The target is a DUF1801 domain-containing protein from a Chloroflexota bacterium: MNSKITPAEFLNAYPPPLRELANALRMFVKEIVPDAVEGVNGWGLLAYRVQMGKKSAYWGWIGADGDHAHLGFEYGILLHDPKNLLEGHNLRQVRYVTIRHPREIRKRDFAKLVRQAVEIAQRSDKRALLKLEQDARGI

The starting design is an 81-residue minibinder: MFEELKELFEEIKKAFKKDKEKAKELLEEFIKEYPDVIEILKKQLGISSSINVEDIDESFLWKLEDAVDIYIAEEKKKLKQ

Predicted structure:
């Protein structure tokens, strides 16, 4: 069911305020990564992959609940984040930013995070980098 | 105390590598037996819908593992009160 619906149908199922938040993030991602592979997954997220020849790699997602939306990063622990924008520091790997209003999308700062996330997803050594970082943090 | 939870989760991970249909069956069992873990997962990721097991992948399993760890830590804090 969910894997067969379009991104637009997925967003239209949200209440209007939540739809506006999620759509703002979606439009932002389209601006920064116009060739991102976009799809709804079976667990209720708008998922983003980068195409690498015949393969693709997952780098992020958009999800929304309550009064907020997340732009998430699959390899978020590896992102350089000097302005401390990322949340989810109790998690092994993923990180995210949260908005409660479209004006909270800091396009320049968030774009730097997105570009890193896409680049890391394409690395052949990303799992080795994850292992090293997790070991250094004792997780 | 959390042995059954951990064992079922490890079975899901093992099945995912060998037999994705078995992994889906076990995940459906997990969702029924541990709804509080699933609720933690949903809150962390911004999921507002039911989880459809047909599209599980490695990314999902990593996120579910984080939710398992959070659940266990929270339950241990309750036991110390």
């Amino acid at each position: 069911m969910n894997s067969k619906i379009t991104p637009a149908e997925f967003l239209n199922a949200y209440p209007p305020p939540l739809r506006e938040l999620a759509n703002a993030l979606r439009m932002f991602v389209k601006e920064i990564v116009p060739d991102a592979v976009e799809g709804v997954n079976g667990w209720g997220l708008l998922a983003y992959r980068v195409q690498m020849g015949k393969k693709s790699a997952y780098w992020g997602w958009i999800g929304a609940d309550g009064d907020h939306a997340h732009l998430g990063f699959e390899y978020g622990i590896l992102l350089h984040d000097p302005k401390n924008l990322l949340e989810g520091h109790n998690l092994r790997q993923v990180r995210y930013v949260t908005i409660r209003h479209p004006r909270e999308i800091r396009k320049r700062d968030f774009a730097k995070l997105v570009r890193q996330a896409v680049e890391i997803a394409q690395r052949s050594d990303k799992r080795a980098l994850l292992k090293l970082e997790q070991d250094a943090r004792g997780i | 105390m959390f042995e059954e939870l951990k064992e079922l989760f490890e079975e899901i991970k093992k099945a995912f590598k060998k037999d994705k249909e078995k992994a889906k069956e076990l995940l459906e069992e997990f969702i029924k037996e541990y709804p509080d873990v699933i609720e933690i997962l949903k809150k962390q990721l911004g999921i507002s819908s039911s989880i459809n097991v047909e599209d599980i992948d490695e990314s999902f399993l990593w996120k579910l593992e984080d939710a398992v760890d959070i659940y266990i830590a929270e339950e241990k804090k309750k036991l110390k009160q």

In the starting model, a binder loop lies across a hydrophobic patch formed by target Trp43, Leu45 and Trp61. The binder's fourth helix runs beside it, making salt bridges to target Glu74, Arg92 and Arg127. Every structure and binding outcome here is a prediction, with no experimental measurement behind it. Each mutant is built on the best design so far, the incumbent, and compared with it.

## Mutant 1

For the Trp62 to Phe mutant, predicted affinity falls relative to the incumbent. Binder Trp62, in helix 4, only grazes target Gln93 and Arg127, yet the smaller ring leaves the model without a reliable binding mode. Such light contacts do not explain the loss.

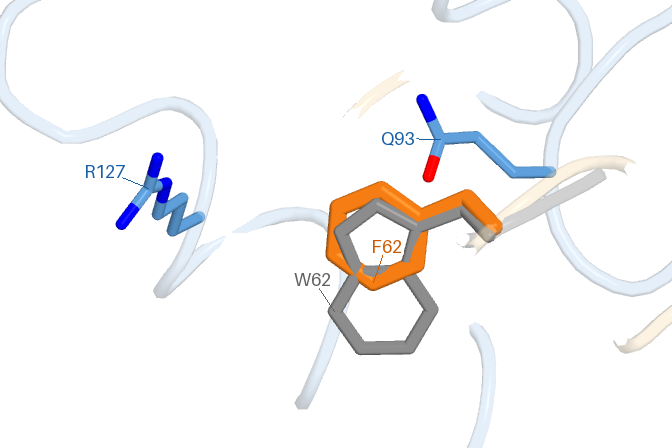
Trp62 to Phe near target Gln93 and Arg127, with the old side chain gray, the new one orange and target residues blue. Throughout, dashed lines are the polar contacts of just the one model drawn; the discussion ignores those that don't recur across predictions.

## Mutant 2

Lys43 to Met and Glu65 to Gln bring a large computed loss in complex formation. Binder Lys43, in helix 3, just brushes target His70, whereas binder Glu65, in helix 4, forms a salt bridge with target Arg92. The mutant cannot be placed with confidence. Neutralizing the acid is a plausible cause, though the swaps are not tested separately.

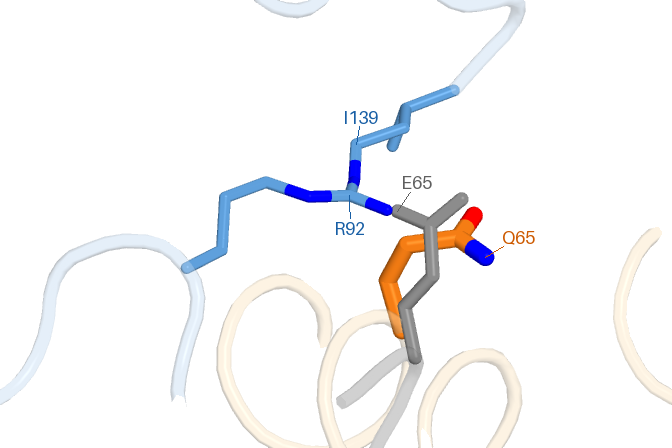
Glu65 to Gln, with target Arg92 and Ile139.

## Mutant 3

The short version for Asp66 to Glu: much worse predicted binding. Binder Asp66, in helix 4, rests against target Leu91 and Arg92, hydrogen bonding to the arginine's backbone while pairing with its charge. Glutamate keeps the charge but yields no dependable complex, suggesting that one extra methylene spoils the fit.

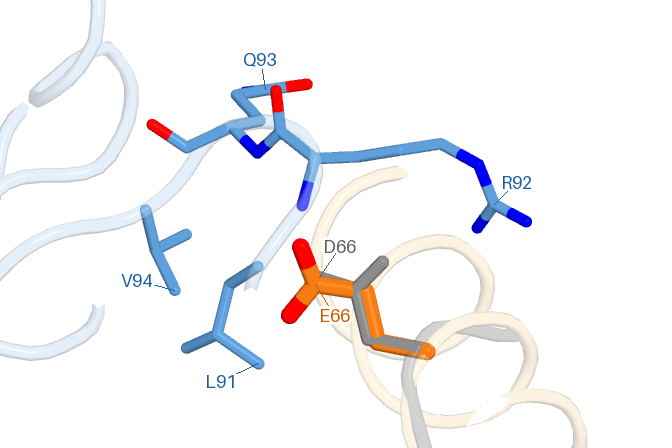
Asp66 to Glu overlaid on the earlier pose, beside target Leu91, Arg92, Gln93 and Val94.

## Mutant 4

With Leu45 to Gln and Ile51 to Asn installed, the design is expected to be a far inferior binder. In the binder loop, Leu45 lies against target Trp43, Leu45 and Trp61, and Ile51 also meets target Trp43. The mutant's placement is uncertain, probably because polar amides make poor partners for this greasy surface.

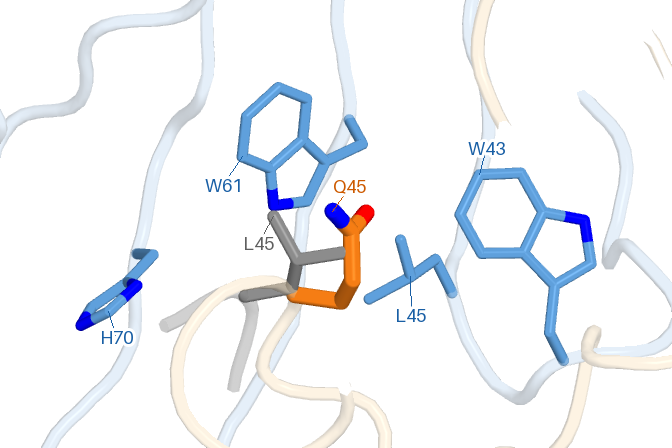
Leu45 to Gln overlaid on the earlier pose, among target Trp43, Leu45, Trp61 and His70.

## Mutant 5

With Phe60 to Tyr, modelled association seems to deteriorate. Binder Phe60, in helix 4, sits against target Trp43, and the tyrosine version finds no convincing pose. The added hydroxyl may crowd the contact or be buried without a hydrogen-bond partner.

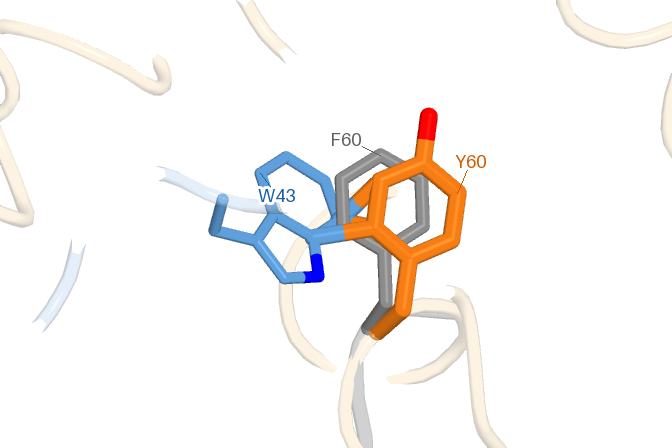
Phe60 to Tyr beside target Trp43.

## Mutant 6

For the mutant with Leu45 to Gly and Ser49 to Glu, predicted affinity falls steeply. Glycine strips the loop of a side chain that covers the hydrophobic patch and likely loosens the backbone. Binder Ser49 only skims target Trp43 and Gly44. No trustworthy complex emerges, and neither swap can be blamed alone.

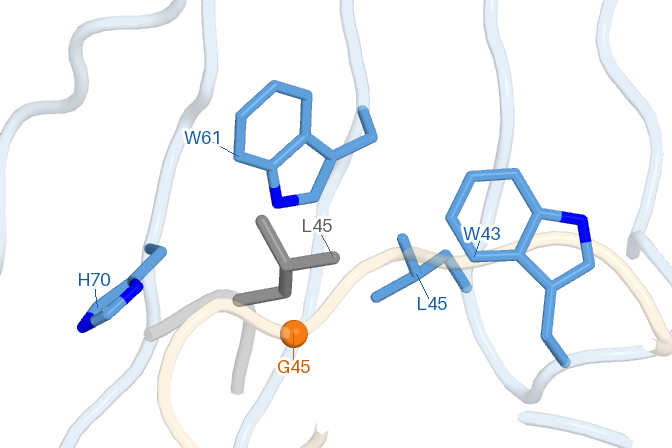
Leu45 to Gly overlaid on the earlier pose, with target Trp43, Leu45, Trp61 and His70.

## Mutant 7

Gln44 to Thr brings a computed gain in complex formation. Binder Gln44, in helix 3, makes a backbone hydrogen bond to target His70, while threonine instead leans on target Leu91. Its short, branched side chain carries a methyl group that may suit the leucine. This mutant becomes the incumbent.

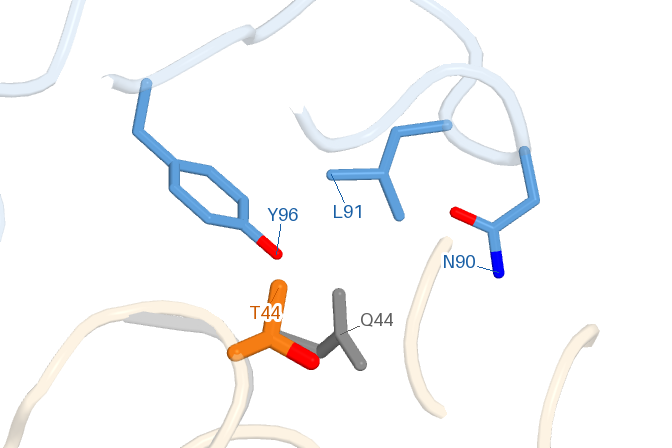
Gln44 to Thr, with target Asn90, Leu91 and Tyr96.

## Mutant 8

In short, Ile51 to Leu with Asp55 to Lys gives much worse predicted binding. In the binder loop, Ile51 contacts target Trp43 and Asp55 hydrogen bonds to the backbone of target Gly42. The mutant has no reliable placement. Lysine's side chain cannot accept a hydrogen bond and leucine branches differently, so either could be responsible.

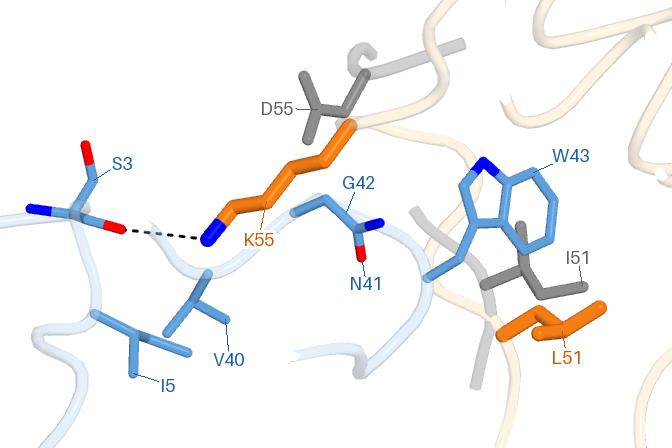
Asp55 to Lys and Ile51 to Leu near target Asn41, Gly42 and Trp43.

## Mutant 9

With Gly46 to Gln and Ile47 to Pro installed, the binder is predicted to be far inferior. Binder Gly46 shares a backbone hydrogen bond with target Ala64, and binder Ile47 touches target Trp43 and Leu45. Losing glycine while adding proline may restrict the loop too much, and the model settles on no clear pose.

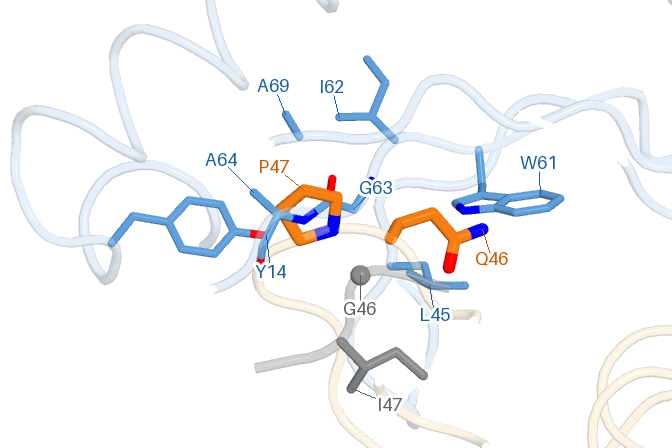
Ile47 to Pro and Gly46 to Gln overlaid on the earlier pose, near target Leu45, Trp61 and Ala64.

## Mutant 10

With Leu41 to Phe and Trp62 to Phe, modelled association seems to improve. Binder Leu41, in helix 3, has no lasting target contact, but phenylalanine reaches target Trp43. At binder position 62, faint contacts with target Arg92 and Gln93 fade. The new aromatic contact is the likelier benefit, since Trp62 to Phe alone fares worse in the starting design, but Phe41 is never tested alone. Both swaps carry forward.

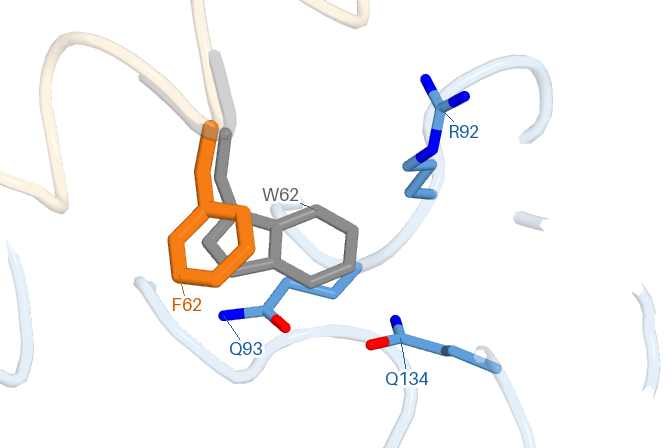
Trp62 to Phe, with target Arg92, Gln93 and Gln134.

## Mutant 11

For Leu45 to Ala with Asn52 to Phe, computed affinity falls sharply. Both loop positions keep their backbone hydrogen bonds, to target Trp61 and Gly42 respectively, but stop packing against those residues. Alanine still touches target Leu45, and binder Lys63 trades target Val94 for Trp43. The retained hydrogen bonds apparently cannot make up for thinner packing.

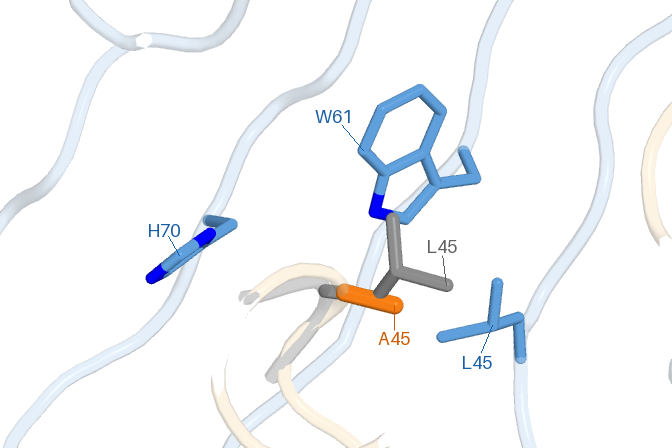
Leu45 to Ala, with target Leu45, Trp61 and His70.

## Mutant 12

The predicted consequence of Ile47 to Pro and Ser49 to Glu is a gain in complex formation. Proline keeps the loop against target Trp43 and Leu45 and adds a backbone hydrogen bond to target Asn41. Binder position 49 remains peripheral, now grazing target Asn41, Trp43 and Arg49.

The binder also shifts. Its Lys42 reaches target Trp43 and its Lys43 forms a salt bridge with target Asp65. Meanwhile, its Thr44 leaves target Leu91, and its Leu45 gives up packing with target Leu45 and the hydrogen bond to target Trp61. Each swap appears earlier in a losing pair, so context seems to matter. Both join the incumbent.

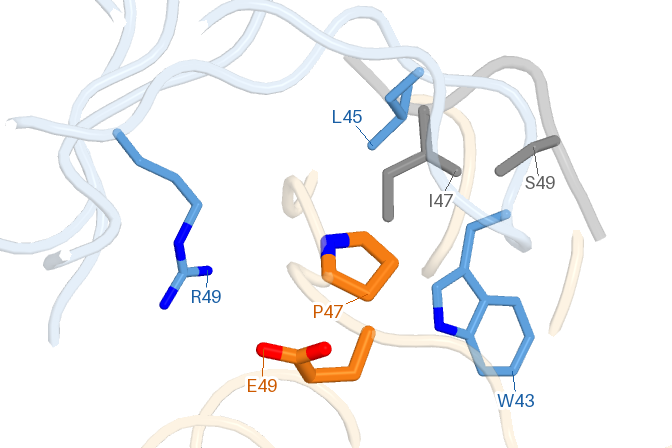
Ile47 to Pro and Ser49 to Glu near target Trp43, Leu45 and Arg49, with the old binder overlaid on the new pose.

## Mutant 13

The short version for Glu58 to Asp and Glu65 to Tyr: worse binding is expected. In helix 4, the shorter Asp58 loses the salt bridge to target Arg127, while Tyr65 still touches target Arg92 but cannot pair with its charge. Binder Ser59 also loses its hydrogen bond to target Arg127, and binder Phe62 its contact with target Gln93. A weaker hold on the arginines probably accounts for the drop.

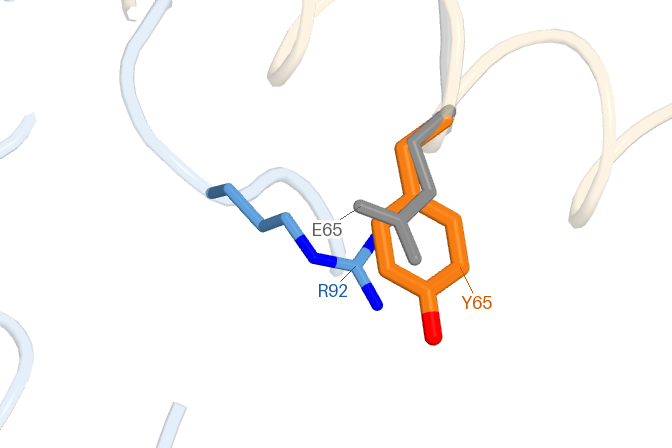
Glu65 to Tyr beside target Arg92.

## Mutant 14

With Lys42 to Tyr and Glu58 to Arg in place, the model gives a far inferior binder. Tyrosine preserves the helix 3 contact with target Trp43. Binder Arg58, however, loses the salt bridge to target Arg127, and binder Ser59's hydrogen bond to that residue goes too. Both replacements at position 58 suggest a need for glutamate's charge and reach, though neither is isolated.

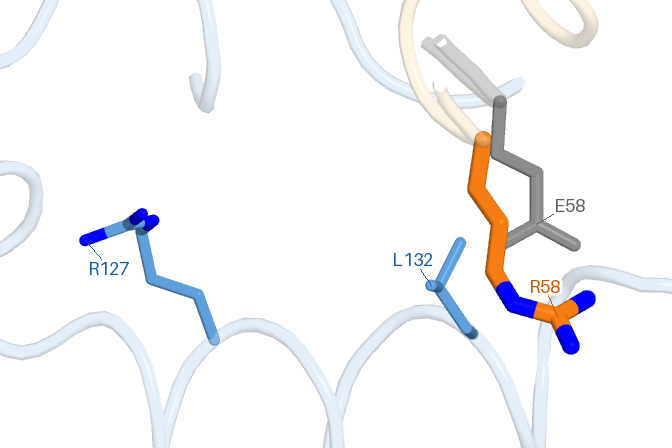
Glu58 to Arg, with target Arg127 and Leu132.

## Mutant 15

With Lys42 to Glu and Ser59 to Glu, modelled association seems to deteriorate badly. Binder Lys42 lies along target Trp43, and binder Ser59, in helix 4, hydrogen bonds to target Gln93 and Arg127. No credible pose remains. Glutamate may be too bulky for the serine's place, or repelled by nearby target Glu74, and may also cover the tryptophan poorly.

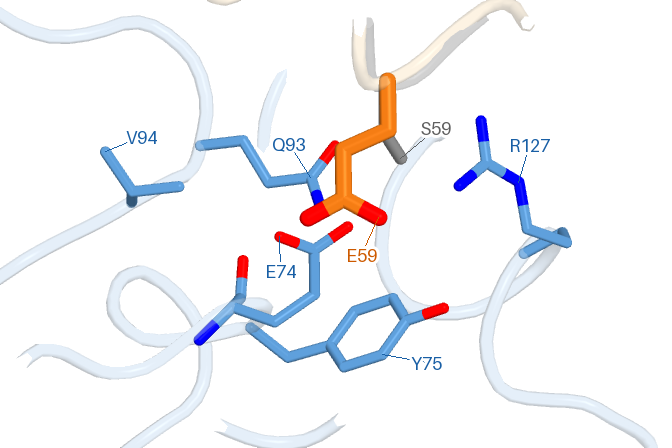
Ser59 to Glu overlaid on the earlier pose, near target Glu74, Gln93 and Arg127.

## Mutant 16

For Pro47 to Phe with Phe60 to Met, predicted affinity falls a long way. Binder Phe47 spreads over target Phe10, Trp43, Gly44 and Leu45 but lacks the hydrogen bond to target Asn41. Binder Met60 still touches target Trp43. The pose moves, restoring loop contacts with target Leu45, Trp61 and Ala64 while separating binder Lys42 from target Trp43 and binder Lys43 from target Asp65. Those losses, or the missing ring at position 60, may outweigh the added packing.

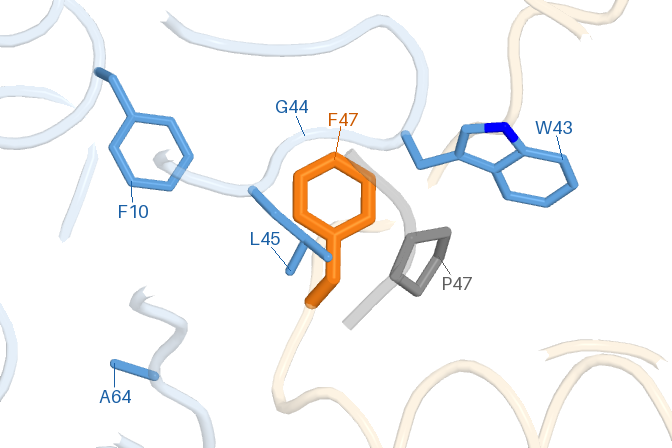
Pro47 to Phe near target Phe10, Trp43 and Leu45, with the old binder overlaid on the new pose.

## Mutant 17

Ser48 to Trp and Asp66 to Val produce a large predicted loss in complex formation. In the loop, binder Ser48 rests on target Tyr58, where tryptophan may not fit. Valine cannot reproduce the salt bridge or side-chain hydrogen bond from binder Asp66 to target Arg92. Either change could explain why the mutant cannot be reliably placed.

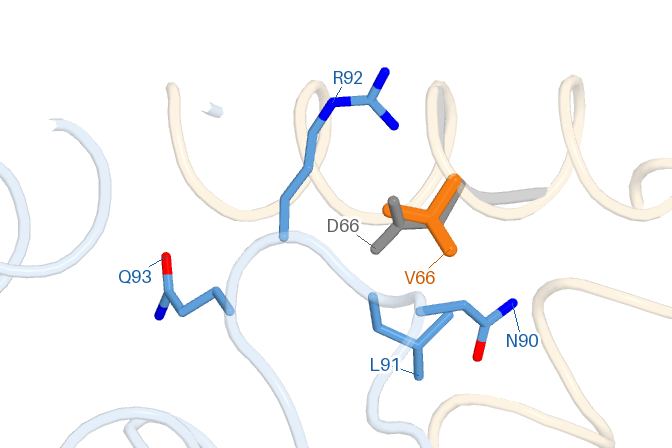
Asp66 to Val overlaid on the earlier pose, with target Asn90, Leu91, Arg92 and Gln93.

## The final design

The overall best is mutant 12, predicted to bind far better than the start, with a confidently modelled interface. It carries Leu41 to Phe, Gln44 to Thr, Ile47 to Pro, Ser49 to Glu and Trp62 to Phe.

Its sequence is: MFEELKELFEEIKKAFKKDKEKAKELLEEFIKEYPDVIEIFKKTLGPSESINVEDIDESFLFKLEDAVDIYIAEEKKKLKQ

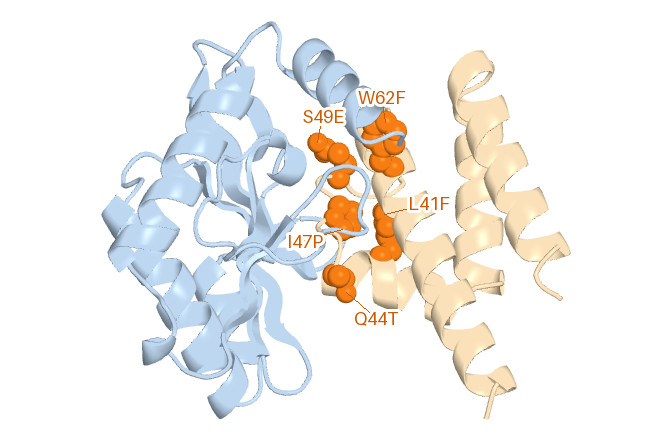
The final complex, with the target pale blue, the binder pale orange and side chains that differ from the start as orange spheres.

## What the predictions favor

The predictions favor nonpolar cover around target Trp43, supplied by binder Ile31, Phe41, Pro47, Ile51, Phe60 and probably the hydrocarbon stem of Lys42. Nearby, they favor a compact Thr44 and a full-sized hydrophobic Leu45 on the binder, which end up against target Tyr96 and Leu91 respectively.

On the charged surface, they favor matching both charge and length. Binder Glu65, Asp66 and Asp69 surround target Arg92, while binder Glu58 and the small Ser59 hold target Arg127. Binder Lys43 and Lys63 pair with target Asp65 and Glu74.

The clearest changes to avoid are lengthening binder Asp66 and adding a hydroxyl to binder Phe60. Paired swaps also argue, less directly, against small or polar residues at binder position 45 and against losing the glutamates at 58 and 65. Binder Pro47, Glu49 and Phe62 are favored only in some combinations, so each is best judged together with the residues around it.